Supplementary note: sequential side-chain variants of a nanobody modelled against SEC13

The site considered here poses a mixed chemical problem. It lies on the Protein SEC13 homolog, a β-propeller protein of the COPII coat, and it is built from strands and a few loops. Basic side chains sit close to tryptophan, tyrosine and leucine, while exposed strand backbone offers polar groups that need hydrogen-bond partners. A binder must therefore answer positive charge, cover greasy and aromatic surface, and satisfy the backbone, all within one small footprint. The binder is a nanobody of 119 residues. No binding has been measured for this note: structures and outcomes alike are computed.

Target sequence, which may be one domain of the protein: IGCNAVSWGPVMAPMGGGTPQGPCGQKPIRRFVSGGCDNLVKIWREKDGQWVEEQKLEAHSDWVRDVAWAPSIGLPISTIASCAQDGRVYVWRCEDPSGSSWVAKLLHKFGDVVWHVSWSITGSILAVSGGDNRVTLWQESQQGQWVCVSDVDKSPDGSDDQP
Starting nanobody sequence: QVKLQESGGGLVQPGGSLRLSCASSVPIFSIDSMGWYRQAPGKQRELVAGINSGGNTNYADSVKGRFTISRDDAKNTVFLQMNSLTTEDTAVYYCNAEVTRGTTPMEYWGQGTQVTVSS

Numbering runs sequentially along each chain as shown, not by an antibody scheme. In the starting model, binder CDR1 places D32 against target K105 and L106. CDR2 lays N52, S53, N56 and N58 along target strands and the F110 loop. CDR3 contributes E98, which pairs with target R88 and K109, along with T100, G102, T103, P105 and E107. Each variant below carries two swaps and is compared with the incumbent, the best design up to that point; the starting nanobody is the first incumbent.

The first variant combines D32->S in CDR1 with S53->L in CDR2. D32 forms a salt bridge with target K105, packs on K105 and L106, and hydrogen-bonds to the backbone of L106; S53 uses its own backbone to hydrogen-bond to target Q145. Once both swaps are made, the binder is predicted to grip the target far more loosely than the incumbent does, so the incumbent stays. The model finds no dependable placement for either new side chain. Serine cannot replace the negative charge facing K105, which may be part of the reason, though the pair does not separate the two effects.

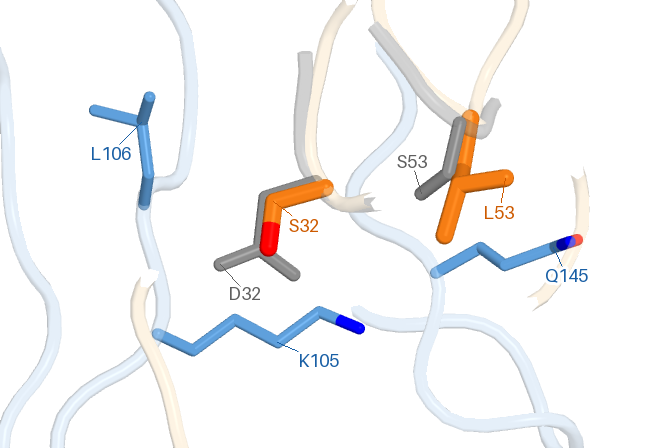
Close-up of D32->S and S53->L, with the variant laid onto the earlier design's pose, the old side chains gray, the new ones orange and target residues K105, L106 and Q145 blue. Throughout, dashed lines are the polar contacts of just the one model drawn; the text counts only contacts that most of the models share.

The next variant joins two CDR2 swaps, N56->L and T57->S. N56 packs on target W138, V147 and C148 and hydrogen-bonds to the backbone of C148; T57 only grazes H108. My read on N56->L with T57->S is a probable large loss in affinity, as predicted, and the incumbent is kept. L56 still packs, now on H108, W138 and C148, but leucine cannot make the hydrogen bond. S57 comes only marginally near R134. Contacts from D32 to K105 and from N96 to K109 also weaken, so the damage is not purely local.

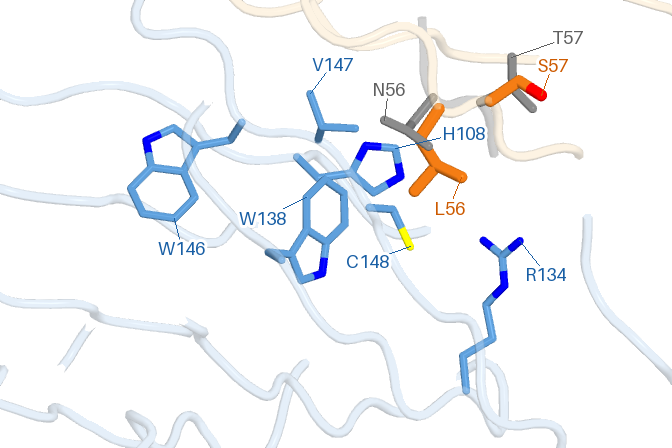
Close-up of N56->L and T57->S, with target residues H108, R134, W138, W146, V147 and C148.

Two neighbouring CDR1 positions change in the following variant, D32->E and S33->W. D32 has the contacts with K105 and L106 described above, while S33 lies at the margin of L106 and K109. Comment attached to this pair: it seems to help binding, by a clear predicted margin, and E32 and W33 are carried forward. E32 keeps the packing and the hydrogen bond to the L106 backbone, though the salt bridge to K105 is no longer listed. W33 packs on L106, H108 and K109. The added aromatic surface is the likelier source of the gain, but this is an inference from a joint change.

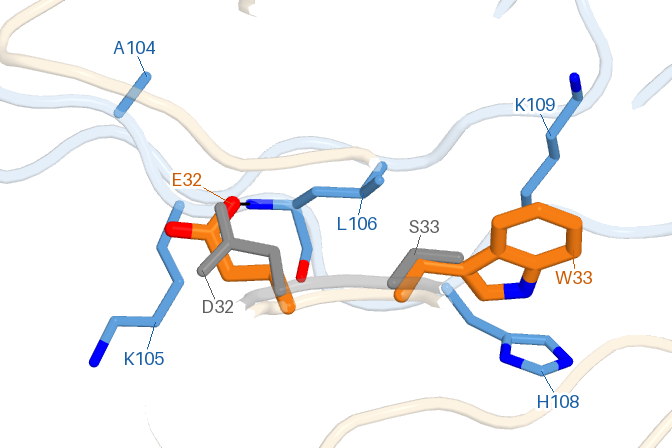
Close-up of D32->E and S33->W, with target residues A104, K105, L106, H108 and K109.

The variant after that pairs N58->D in CDR2 with E98->R in CDR3. In the incumbent, N58 lies lightly along target H108 to G111, and E98 forms salt bridges with R88 and K109 while packing on L106. N58->D with E98->R is likely, relative to the incumbent, strongly detrimental to binding the target, by prediction; neither swap is kept. Neither new residue settles into a reliable position. Arginine at 98 would bring positive charge towards two basic target residues, a probable cause of at least part of the loss.

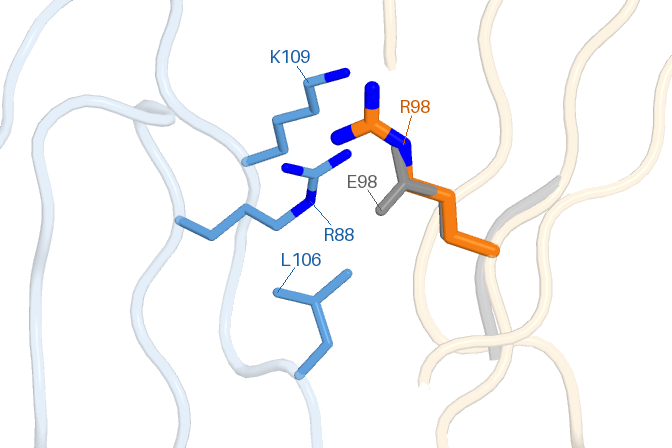
Close-up of E98->R, with the variant laid onto the earlier design's pose and target residues R88, L106 and K109.

T103->N and P105->L come next, both in CDR3. T103 packs on target W92 and W102, and P105 packs on A59. Once they are made, the binder is expected to grip the target more loosely than the incumbent does, a plain loss rather than a large one, and the incumbent remains. N103 touches several residues around W92 and W102 but packs firmly on none, while L105 turns to R88. N58 gains a hydrogen bond to H108 and E107 a salt bridge with R88, yet E32 loses its bond to the L106 backbone. Asparagine is more polar than threonine, which may suit the tryptophans less well.

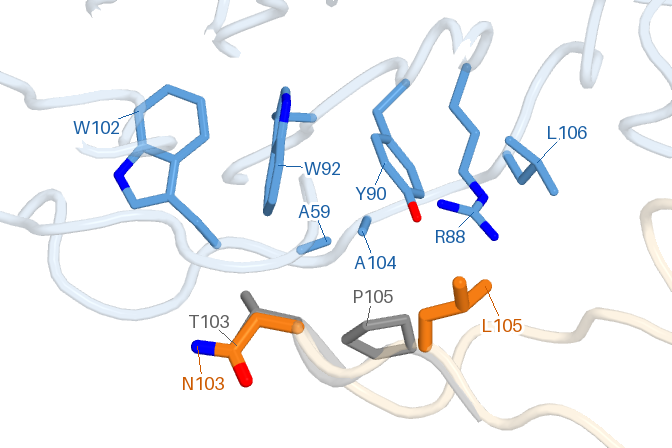
Close-up of T103->N and P105->L, with target residues A59, R88, Y90, W92, W102, A104 and L106.

Another variant makes W33->S in CDR1 and E98->D in CDR3. W33 packs on L106, H108 and K109; E98 holds R88 and K109 by charge and packs on L106. My read on this pair is probably a large loss in affinity, again a prediction, and both residues stay as they were. S33 has only slight contact with L106 and K109, whereas D98 retains every listed contact of E98. That points towards the missing aromatic surface at 33, although T100 also loses its contacts with Y90 and the A104 backbone, and the pair cannot assign the blame.

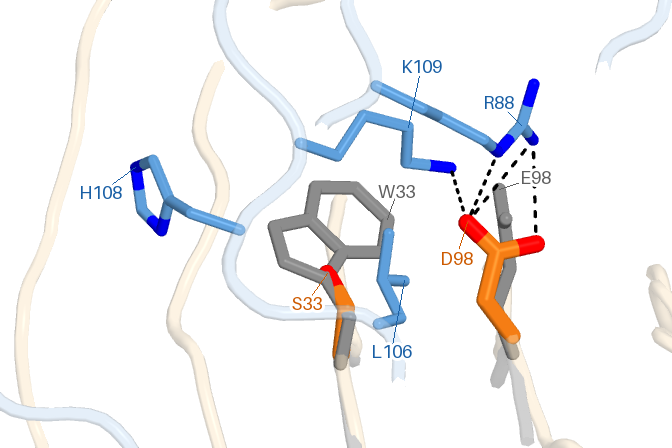
Close-up of W33->S and E98->D, with target residues R88, L106, H108 and K109.

In CDR2, G54->N and N58->Y are then combined. G54 lies lightly beside Q145, W146 and V147, and N58 beside H108 to G111. Comment attached to this pair: it seems to hurt binding badly in the predictions, and the incumbent is unchanged. No trustworthy position emerges for N54 or Y58. Both new side chains are larger than the ones they replace, so crowding is a reasonable suspicion, but the contacts cannot confirm it.

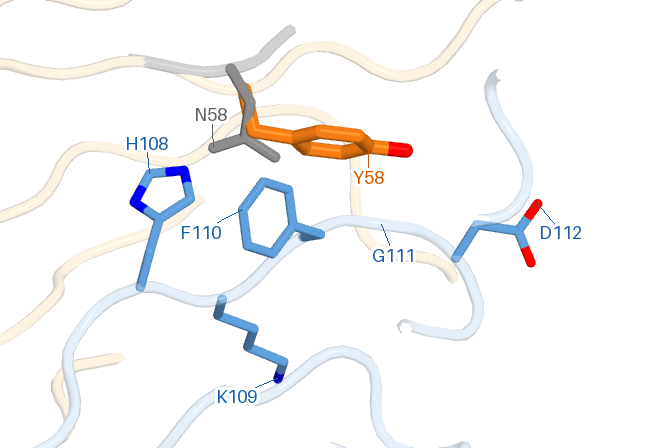
Close-up of N58->Y, with target residues H108, K109, F110, G111 and D112.

N56->T in CDR2 and V99->T in CDR3 form the next variant. N56 packs on W138 and C148 and hydrogen-bonds to the C148 backbone; V99 has no steady contact with the target. The pair is likely, relative to the incumbent, beneficial for binding the target, a clear predicted gain, and T56 and T99 are carried forward. T56 reproduces the contacts of N56, and T99 still touches nothing steadily. N58 gains a hydrogen bond to H108. These contacts only partly account for the improvement, and neither swap can be credited alone.

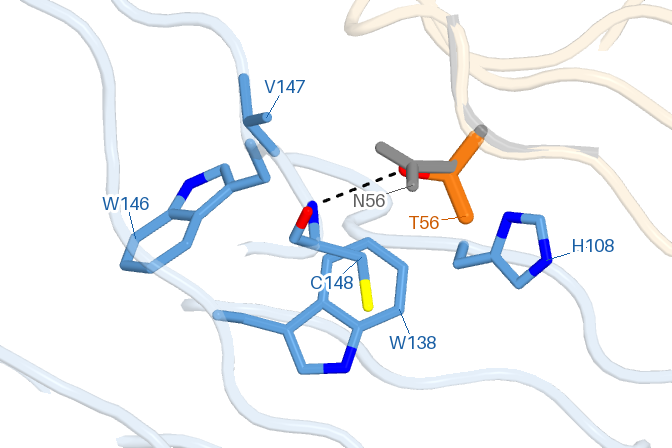
Close-up of N56->T, with target residues H108, W138, W146, V147 and C148.

The following variant carries S53->D in CDR2 and E98->L in CDR3. S53 packs on Q145, and E98 makes its salt bridges with R88 and K109 and packs on L106. Once both are made, the binder is predicted to grip the target far more loosely than the incumbent does, so neither is adopted. The model commits to no position for either residue. Leucine could suit L106 but cannot answer the charges of R88 and K109, a probable contribution to the loss.

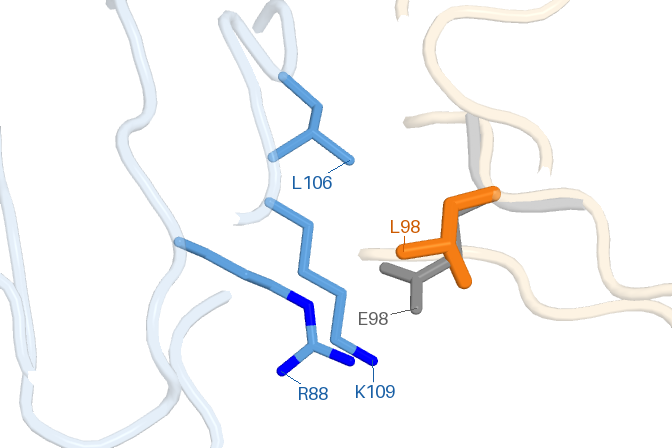
Close-up of E98->L, with the variant laid onto the earlier design's pose and target residues R88, L106 and K109.

N52->I and T100->F follow. N52, in CDR2, hydrogen-bonds to the backbone of L107 and W146; T100, in CDR3, packs on Y90 and A104 and hydrogen-bonds to the A104 backbone. My read on this pair is probably a large loss in affinity, on prediction alone, and the incumbent stands. Neither I52 nor F100 is placed with confidence. Both swaps remove side chains able to hydrogen-bond to target backbone, which likely matters here.

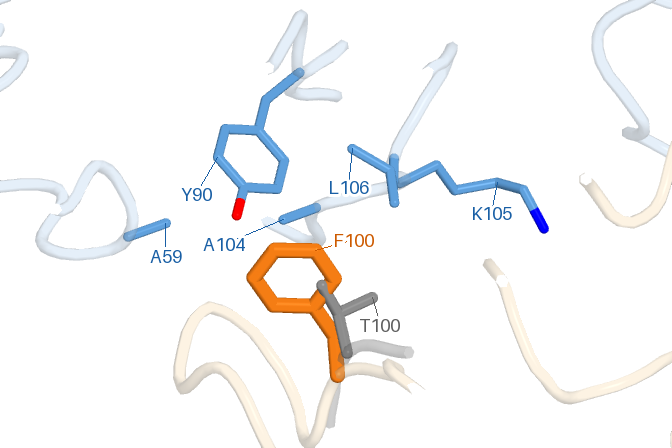
Close-up of T100->F, with target residues A59, Y90, A104, K105 and L106.

W33->N in CDR1 is next joined to G54->F in CDR2. W33 packs on L106, H108 and K109 and hydrogen-bonds to the K109 backbone; G54 makes only light contact with Q145, W146 and V147. Comment attached to this pair: it seems to hurt binding severely, as modelled, and the incumbent is retained. N33 keeps only faint contact with L106 and K109, while F54 packs on Q145 and V147. N52 and T56 lose backbone hydrogen bonds. The new phenylalanine contacts evidently do not compensate, perhaps because so much aromatic surface is lost at 33.

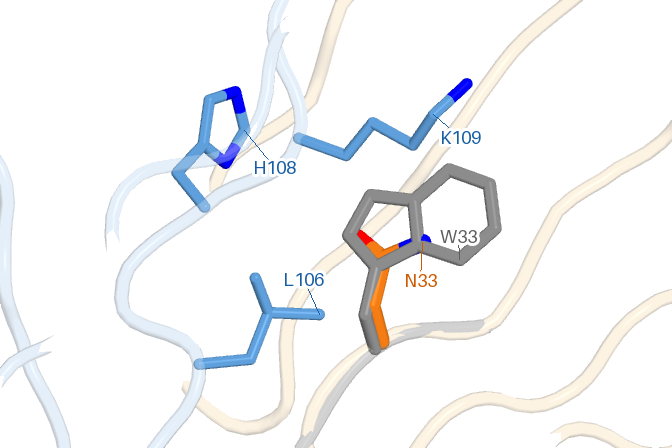
Close-up of W33->N, with target residues L106, H108 and K109.

A further variant makes E32->D in CDR1 and T56->V in CDR2. E32 packs on K105 and L106 and bonds to the L106 backbone; T56 packs on W138 and C148 and bonds to the C148 backbone. The pair is likely, relative to the incumbent, neutral for binding the target, by prediction, and it is not carried forward. D32 regains the salt bridge with K105, while V56 trades its hydrogen bond for packing on W138, V147 and C148. Valine is close to threonine in size, which probably helps it fit, though opposing effects could also cancel.

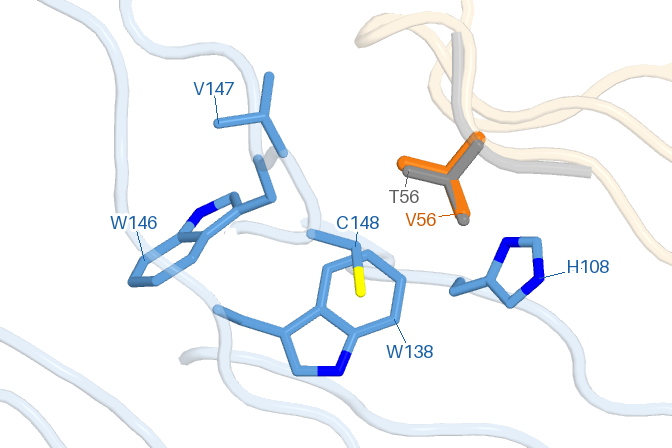
Close-up of T56->V, with target residues H108, W138, W146, V147 and C148.

S53->Y and T56->D are then made together in CDR2. S53 packs on Q145, and T56 has the W138 and C148 contacts just described. Once they are in place, the binder is expected to grip the target far more loosely than the incumbent does, and the incumbent holds. Y53 still packs on Q145, and D56 keeps all the listed contacts of T56. The losses appear elsewhere, in hydrogen bonds from W33 to the K109 backbone and from N58 to H108. The contacts alone do not explain so large a drop.

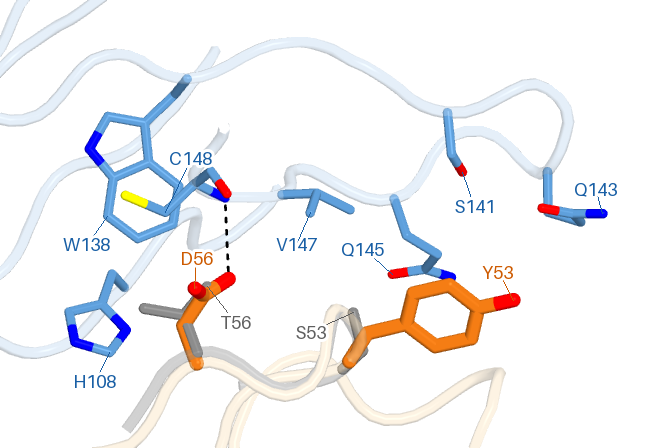
Close-up of S53->Y and T56->D, with target residues H108, W138, S141, Q143, Q145, V147 and C148.

The next pair is W33->D in CDR1 and P105->G in CDR3. W33 packs on L106, H108 and K109 and bonds to the K109 backbone; P105 packs on A59. My read on it is probably a large loss in affinity, by prediction, with both swaps set aside. The binder adopts a different pose, in which D33 has no steady contact and G105 forms a backbone-to-backbone hydrogen bond with target I29. Losing the aromatic at 33 probably contributes, but the shifted pose blurs any residue-by-residue reading.

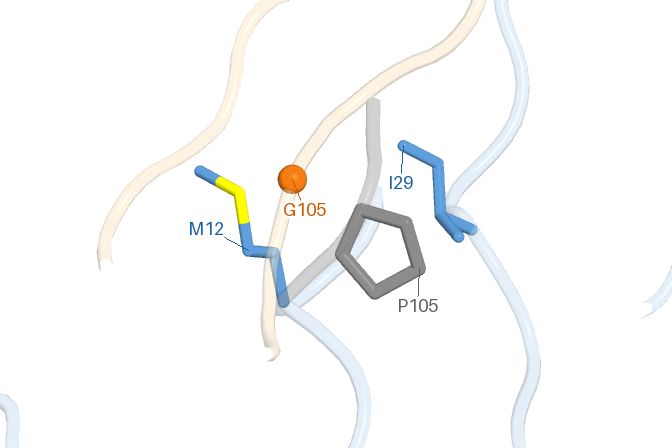
Close-up of P105->G, with the old binder laid onto the new pose and target residues M12 and I29.

E32->Y in CDR1 and S53->Y in CDR2 make up another variant. E32 packs on K105 and L106 and bonds to the L106 backbone; S53 packs on Q145. Comment attached to this pair: it seems to hurt binding, a plain predicted loss, and the incumbent is kept. Y32 still packs on K105 and L106 but without the backbone hydrogen bond. Y53 gains hydrogen bonds to G144 and Q145, yet T100 no longer packs on Y90. Tyrosine lacks the acid's negative charge beside K105, a likely part of the cost.

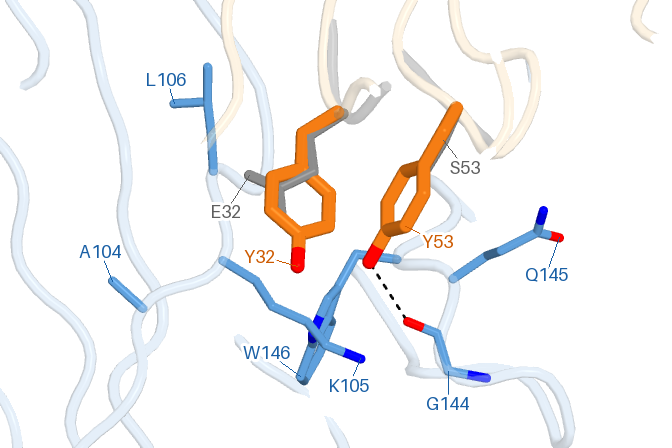
Close-up of E32->Y and S53->Y, with target residues A104, K105, L106, G144, Q145 and W146.

S53->T and T56->I, both in CDR2, are also tried together. S53 packs on Q145; T56 packs on W138 and C148 and bonds to the C148 backbone. The pair is likely, relative to the incumbent, strongly detrimental to binding the target, as computed, and neither swap is kept. T53 still packs on Q145. I56 packs on H108, W138 and C148 but loses the hydrogen bond, as does N58 with the K109 backbone. Isoleucine is bulkier than valine, which was tolerated here in a neutral pair, so size may be part of the problem.

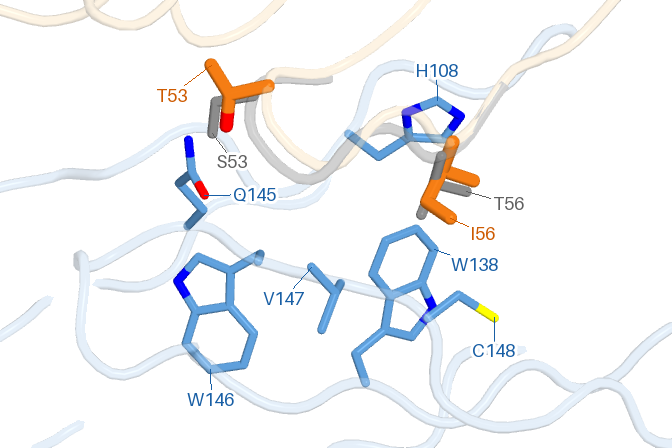
Close-up of S53->T and T56->I, with target residues H108, W138, Q145, W146, V147 and C148.

The best design overall is therefore the nanobody carrying D32->E, S33->W, N56->T and V99->T, predicted to bind far better than the starting one.

Final nanobody sequence: QVKLQESGGGLVQPGGSLRLSCASSVPIFSIEWMGWYRQAPGKQRELVAGINSGGTTNYADSVKGRFTISRDDAKNTVFLQMNSLTTEDTAVYYCNAETTRGTTPMEYWGQGTQVTVSS

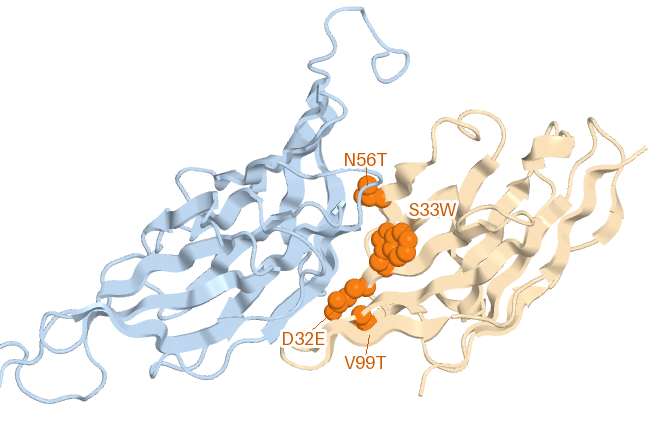
The whole final complex, with the target pale blue, the binder pale orange and the side chains that differ from the start shown as orange spheres.

Taken together, the predictions favor a binder that meets each part of this site with its own chemistry. At binder position 33 they favor a large aromatic: tryptophan packs on target L106, H108 and K109, and every pair that replaces it with serine, asparagine or aspartate falls far behind. At 32 they favor an acid beside K105, with glutamate and aspartate apparently close in value; serine and tyrosine appear only in losing pairs. At 98, glutamate suits R88 and K109, and arginine or leucine is best avoided; aspartate keeps the contacts but was tested only alongside the loss of W33. At 56, a small side chain such as threonine, or perhaps valine, looks preferable to leucine, isoleucine or aspartate. N52 and T100 supply hydrogen bonds to target backbone, and their one joint replacement by greasy residues fares badly. S53, G54, N58, T103 and P105 are best left alone, since every pair that alters them loses ground, though none was changed singly. The value of threonine at 99, which touches nothing steadily, remains unresolved.